# Mutating a nanobody against a fungal profilin

The target was profilin from Sordariomycetes: MSLVASGNVDKGAIISAAGDSAWATTSGFTISAPEMKNIADIVNGTQAAIDKAHAEGIHVAGERFVVARIDEGNIYGRQGRSGVVISKSKQAILVGHHNETQQPGNTTKTVEGLKDYLVGQGY

The starting nanobody, numbered sequentially rather than by an antibody scheme, was: QVQLQESGGGLVQAGGSLRLSCAASGSISSFNIMGWYRQAPGKLRELVAAINSDGSTNYADSVKGRFTISRDNAKNTVYLQMNSLKAEDTAVYYCNALNFADLDLGAYWGQGTQVTVSS

This is the structural model for those sequences.
């Protein structure tokens, strides 16, 4: 089960649910420590982080995305025709980026599919 | 090829304790999540306890307060301390490890160790 080999994610990362370490990243898609912390705060339900994300957007790997939606445990961001899908399990946060040639709905299915596998395993 | 081998299972009376070990043939520092599962006859395999590489843990409700997962990277071993054992804990216990190298999920399973809790 692979995010990038799916063809629906061009860059991505997997980070710890606490937002304190990156477990895997694609080349050139480095999510900084402050970015990981902010992402974790949002997906873990910190209201101040959620409010700020709606007001100002989020940064992922040095790029700003406008927040289209935040669900419990999920962030959907846009930067023009590209975007980012972020989804958490108990142990991990999954980050998938799509470029303008990729469909956001397919990116969402791919990222949330790996999250659902982890959740189904109890992770 | 990394292999996981469980040990420490056996027969124990209700209320007793066992410590399970999961030894890896390679370094466990590359595994992002490690966990213990159990499977009783005729039942689905279920997660009992998980630990990630930053030390964060997660437990099934049925074992909270009784079981403790830990990891020792120097010994390439993950442990499950099982206290206050109940007949319902009888199962084959499996070690599992995940890595996410290259954003590709790698999953590894041990062969299992039997735990039998008698009244």
């Amino acid at each position: 089960m692979s995010l990038v080999a799916s063809g629906n994610v061009d860059k991505g990362a997997i980070i710890s649910a606490a937002g304190d370490s990156a477990w895997a990243t694609t080349s050139g898609f480095t999510i900084s420590a402050p970015e990981m912390k902010n992402i974790a705060d949002i997906v873990n339900g910190t209201q101040a982080a959620i409010d700020k994300a709606h007001a100002e957007g989020i940064h992922v790997a040095g790029e700003r995305f406008v927040v289209a939606r935040i669900d419990e445990g999920n962030i959907y961001g846009r930067q023009g025709r590209s975007g980012v899908v972020i989804s958490k399990s108990k142990q991990a946060i999954l980050v998938g980026h799509h470029n303008e040639t990729q469909q956001p709905g397919n990116t969402t299915k791919t990222v949330e599919g790996l999250k659902d596998y982890l959740v189904g395993q109890g992770y | 090829q990394v292999q996981l081998q469980e040990s420490g299972g056996g027969l124990v009376q209700a209320g007793g304790s066992l410590r399970l070990s999961c030894a890896a043939s390679g370094s466990i520092s590359s595994f992002n999540i490690m966990g213990w599962y159990r499977q009783a006859p005729g039942k689905l395999r279920e997660l009992v306890a998980a630990i990630n590489s930053d030390g964060s843990t997660n437990y099934a409700d049925s074992v909270k307060g009784r079981f403790t997962i830990s990891r020792d990277n120097a010994k390439n071993t993950v442990y499950l301390q099982m206290n206050s054992l109940k007949a319902e804990d009888t199962a084959v216990y499996y070690c599992n490890a995940l890595n996410f190298a290259d954003l590709d999920l790698g999953a590894y399973w041990g062969q299992g160790t039997q735990v039998t809790v008698s009244s």

Every structure and binding outcome here came from a prediction, not a measurement.

## Around the target's chain ends

Round 1 tried D104→T in the binder's CDR3, and predicted affinity fell sharply. The aspartate had rested against target S2, but the variant could not be placed reliably, so its contacts offered no explanation. The starting design remained the parent sequence, the best so far and the basis for the next mutation.

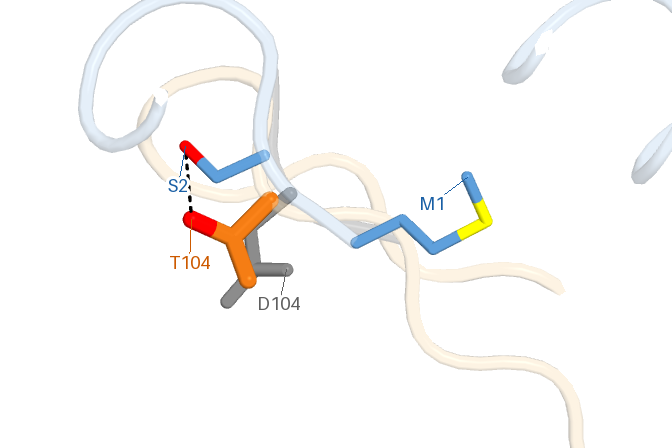
D104→T beside target M1 and S2, with the old side chain gray, the new one orange and target residues blue. Here and below, any dashes link polar atoms that lie close in one sampled model; the text follows the consensus of the predictions, so the two can differ.

Round 2 paired T57→S in CDR2 with N96→F in CDR3, which probably left the binder holding less tightly. Position 57 had only grazed the target. N96 had hydrogen-bonded to target Y123, whereas phenylalanine merely packed there, and binder N32, I33 and Y37 lost packing contacts. That made N96→F the likelier culprit, though it was not tested alone.

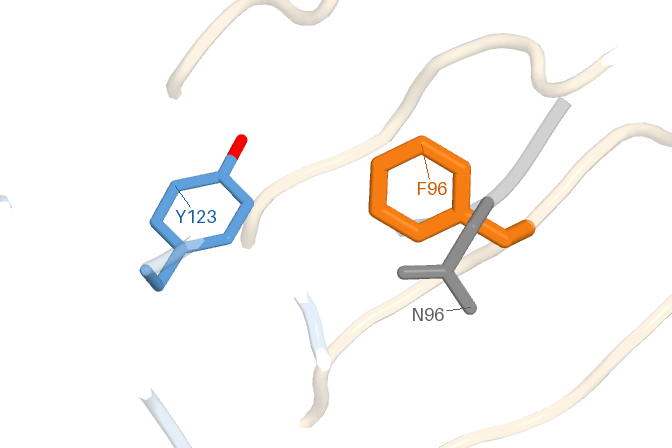
N96→F next to target Y123.

In round 3, A107→P in CDR3 greatly reduced computed affinity. Alanine had made no consistent contact, and the variant found no convincing binding position. Proline restricts the backbone, so it may have distorted the loop.

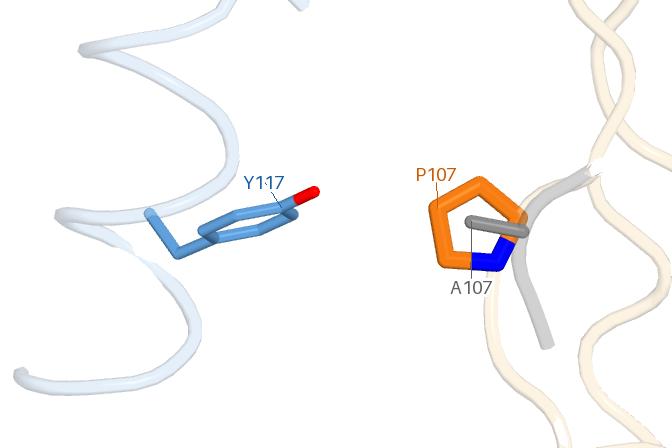
A107→P near target Y117, with the variant laid onto the earlier design's pose.

With G35→D in CDR1, round 4's binder was predicted to bind far less strongly. Glycine had just brushed target Y123. The variant's placement was uncertain, but there may have been too little room for a side chain, especially a charged one.

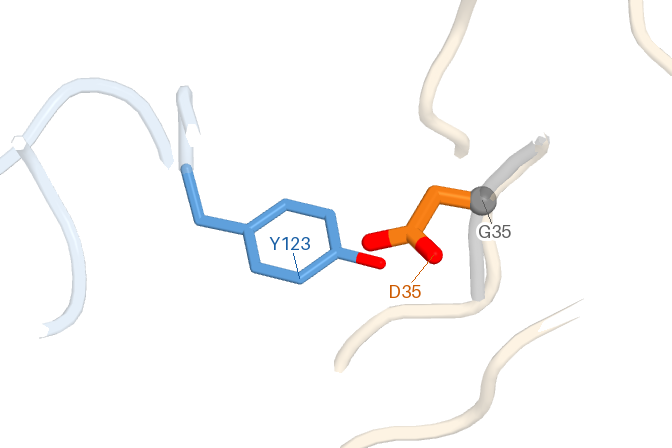
G35→D next to target Y123.

## CDR2 and target K90

Round 5's N58→D mutant was expected to bind more tightly than the parent sequence, and replaced it. Asparagine had hydrogen-bonded to the backbone of target G122. Aspartate instead packed against target K90 and formed a salt bridge with it, while binder Y37, in the framework, gained a hydrogen bond to target Y123. Pairing opposite charges plausibly drove the gain.

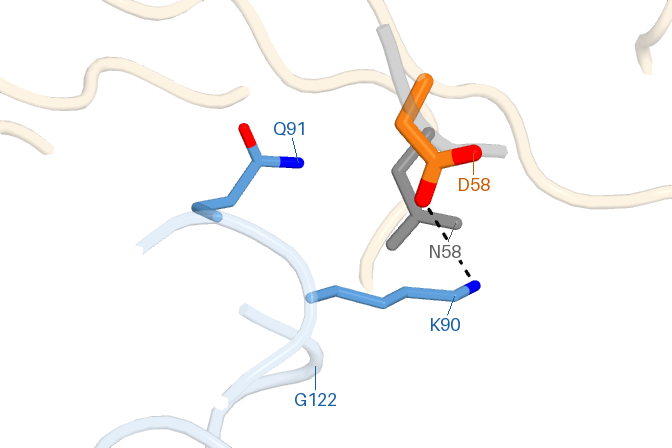
N58→D among target K90, Q91 and G122.

Round 6 combined D58→R with F100→L in CDR3, and modelled affinity dropped steeply, leaving no trustworthy pose. Arginine would have put a positive charge beside target K90. Leucine removed an aromatic ring that had nestled against target I14, W23, L114 and L118. Either could have done the damage.

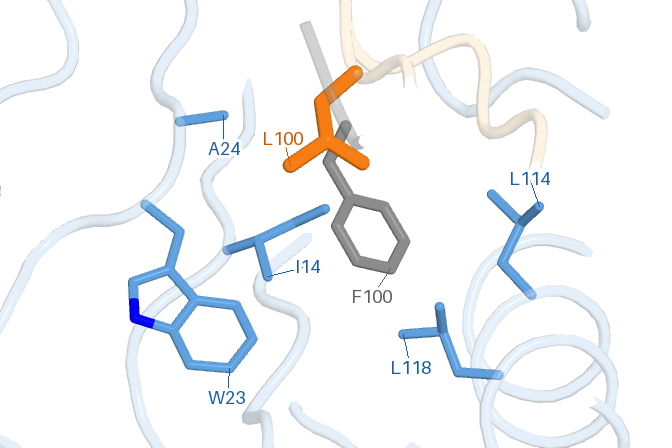
F100→L among target I14, W23, A24, L114 and L118.

## CDR3 along the target's C-terminal helix

In round 7, F100→Y and A107→G probably left the binder far more loosely attached. No reliable complex emerged. Tyrosine would have brought a hydroxyl into F100's greasy surroundings, while glycine may have loosened the loop where alanine had skimmed target Y117.

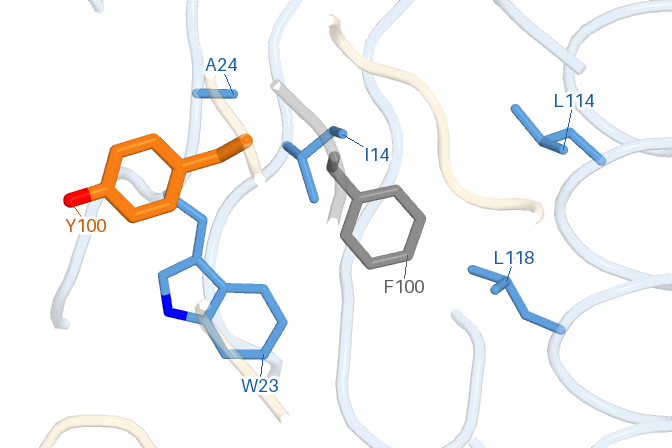
F100→Y among target I14, W23, A24, L114 and L118.

Round 8's A107→N raised predicted affinity and joined the parent sequence. Asparagine turned the glancing contact with target Y117 into a hydrogen bond, and binder L103 picked up packing against target T25. The longer, polar side chain apparently engaged a partner that alanine's methyl group could not.

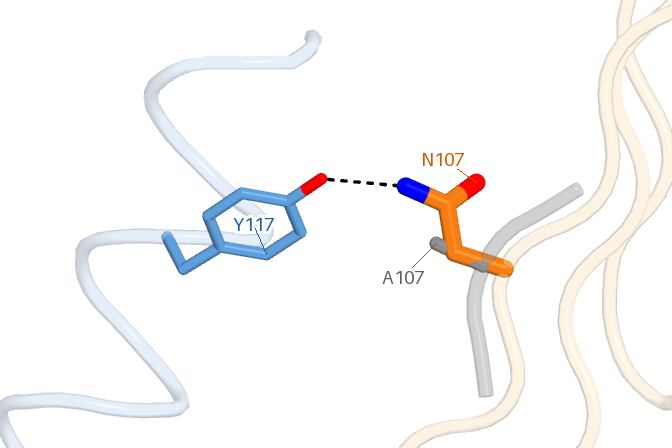
A107→N next to target Y117.

## CDR2 around target D20, W23 and K90

With D54→I, round 9's binder was predicted to bind about as strongly as before, and the mutation was not kept. It removed a negative charge close to target D20, but isoleucine only grazed target S16, D20 and S21. Binder G35 and Y37 also lost hydrogen bonds to target Y123, perhaps cancelling any relief from repulsion.

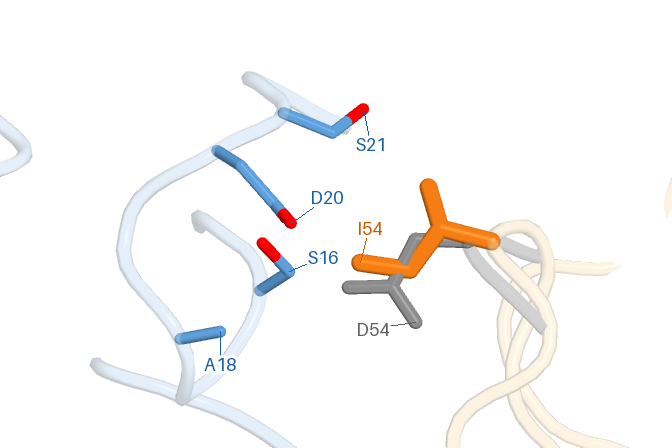
D54→I near target S16, A18, D20 and S21.

Round 10's mutant, carrying S53→Y and D58→E, was expected to bind much more weakly than the parent sequence. Serine had hydrogen-bonded to target W23, where tyrosine may have been too bulky. Glutamate kept the charge that suited target K90, but on a longer arm. Without a dependable pose, neither could be singled out.

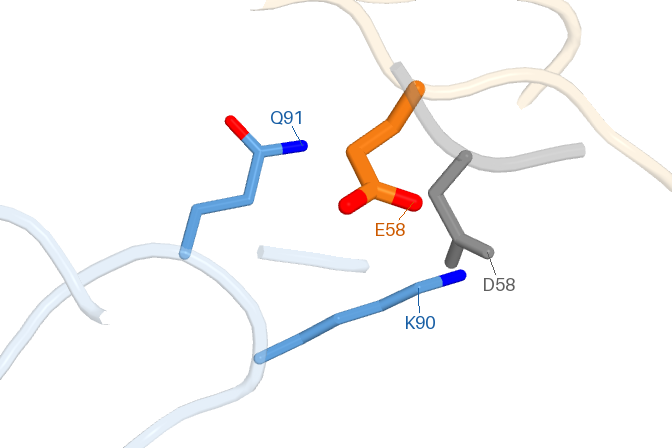
D58→E near target K90 and Q91.

## The surface around target W23 and Y123

Round 11 combined F100→Y with L103→A, and computed affinity plunged. L103 had lain across target L3, G12, A13, I14, A24 and T25, a surface alanine would struggle to cover. The variant had no credible pose, however, and the tyrosine may have shared the blame.

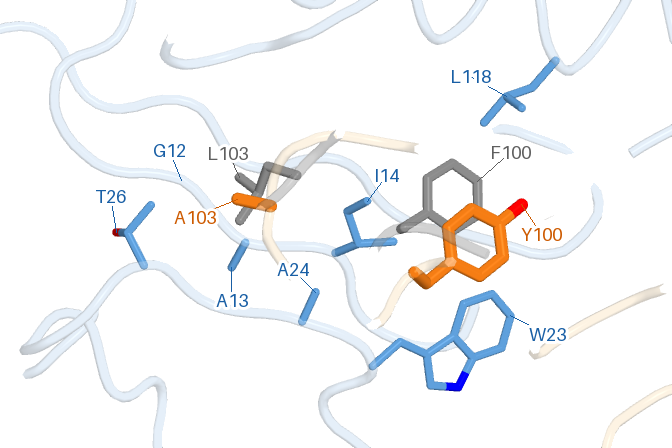
L103→A and F100→Y among target G12, A13, I14, W23, A24, T26 and L118.

In round 12, N32→L in CDR1 and L98→R in CDR3 probably weakened binding greatly. N32 had leaned on target W23 and L98 on target Y123. The variant could not be positioned with confidence, though forcing a long, charged arginine into a packed spot was a plausible cause.

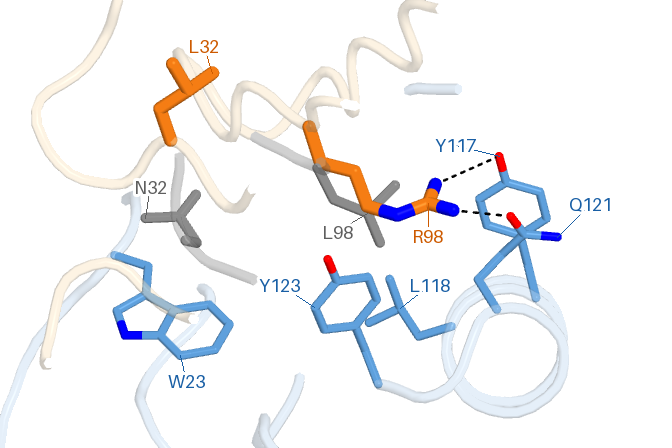
L98→R and N32→L with target W23, Y117, L118, Q121 and Y123.

Round 13's L98→I and D104→T increased predicted affinity, and both were carried forward. Isoleucine kept the packing on target Y123, while threonine both packed against target S2 and hydrogen-bonded to it. Binder Y37, N96 and N107 each gained a hydrogen bond to target Q121.

D104→T alone had fared very badly in round 1. Its effect may therefore have depended on I98, or on the D58 and N107 acquired in between.

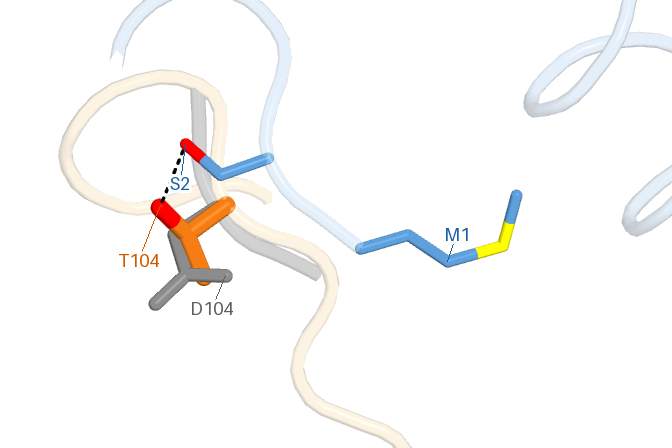
D104→T beside target M1 and S2.

With G35→N and F100→L, round 14's binder was predicted to bind far less strongly and had no settled pose. Glycine's backbone had hydrogen-bonded to target Y123, an approach that a side chain might obstruct. Leucine may also have fitted less snugly than phenylalanine against target I14, W23 and L118.

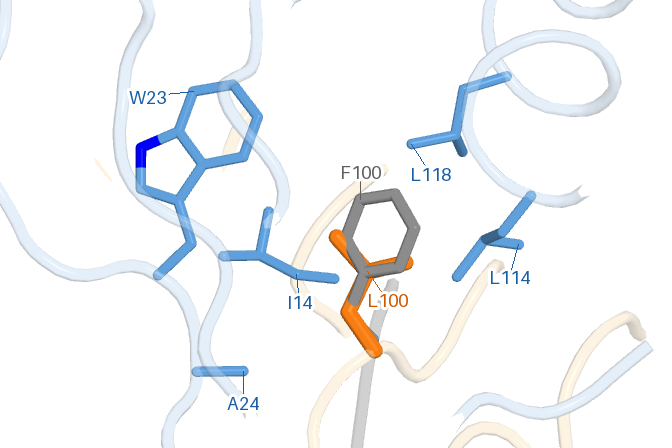
F100→L among target I14, W23, A24, L114 and L118.

## CDR1 and CDR2 beside target W23

Round 15's N52→D mutant was expected to bind much as the parent sequence did, and was set aside. Aspartate still packed against target W23 but lost asparagine's hydrogen bond to target Q91, suggesting that this bond contributed little.

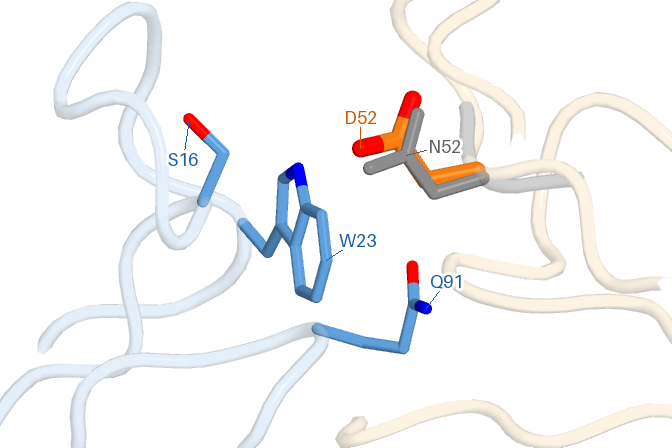
N52→D near target S16, W23 and Q91.

Round 16 introduced I33→P and S53→R, and modelled affinity decreased. Proline stayed against target W23 and Y123 but no longer reached target Q91. Arginine traded serine's hydrogen bond to target W23 for faint contact with target A22 and W23, and binder Y37 lost its hydrogen bond to target Y123. These losses may have added up.

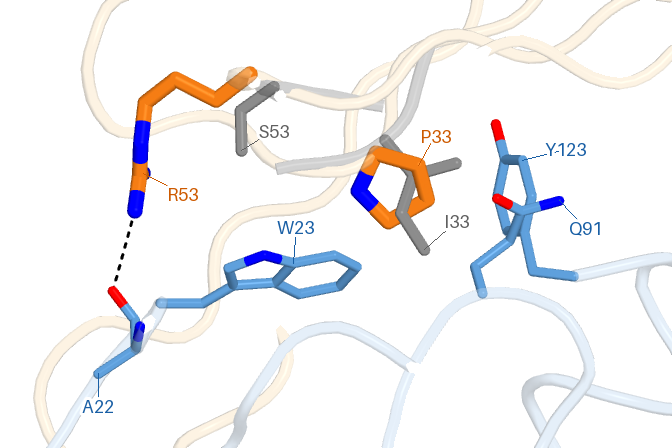
I33→P and S53→R with target A22, W23, Q91 and Y123.

In round 17, S53→I and S56→R were predicted to tighten binding, and both were kept. Isoleucine replaced the hydrogen bond to target W23 with nonpolar packing, while binder D54 gained a hydrogen bond to that tryptophan. S56 had made no lasting contact, but arginine reached target A18 and formed a salt bridge with target D20. Both changes made chemical sense, though their contributions were not separated.

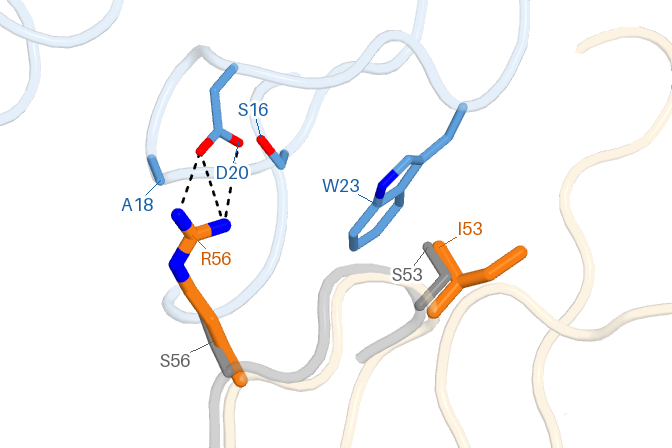
S56→R and S53→I with target S16, A18, D20 and W23.

## What this profilin wants from a binder

The best design carried S53→I, S56→R, N58→D, L98→I, D104→T and A107→N. Its interface was modelled with confidence, and its predicted binding was far stronger than at the start.

Its sequence was: QVQLQESGGGLVQAGGSLRLSCAASGSISSFNIMGWYRQAPGKLRELVAAINIDGRTDYADSVKGRFTISRDNAKNTVYLQMNSLKAEDTAVYYCNAINFADLTLGNYWGQGTQVTVSS

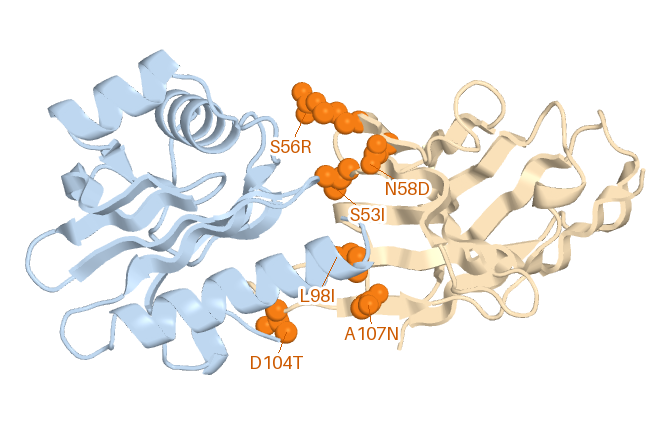
The final complex, with the target pale blue, the binder pale orange and side chains that differ from the start as orange spheres.

The predictions favored a nonpolar core. Binder F100 sat against target I14, W23 and L118, binder L103 covered the neighboring strands, and binder L105 met target L114 and Y117. The backbones of those leucines also hydrogen-bonded to the target's N-terminal stretch. Binder I33, L47, A50 and I98 surrounded target Y123, with I53 against target W23.

Around that core, they favored matched polar partners: an aspartate at binder position 58 for target K90, an arginine at 56 for target D20, and a threonine at 104 for target S2, the last only alongside other mutations. Binder Y37, N96 and N107 supplied hydrogen bonds to the patch formed by target Y117, Q121 and Y123.

They disfavored aspartate at binder position 35 and proline at 107. Every variant that replaced G35, F100 or L103, or put arginine at 58 or 98, also fared very badly. Most of those changes came in pairs, so they are risks to avoid rather than isolated causes.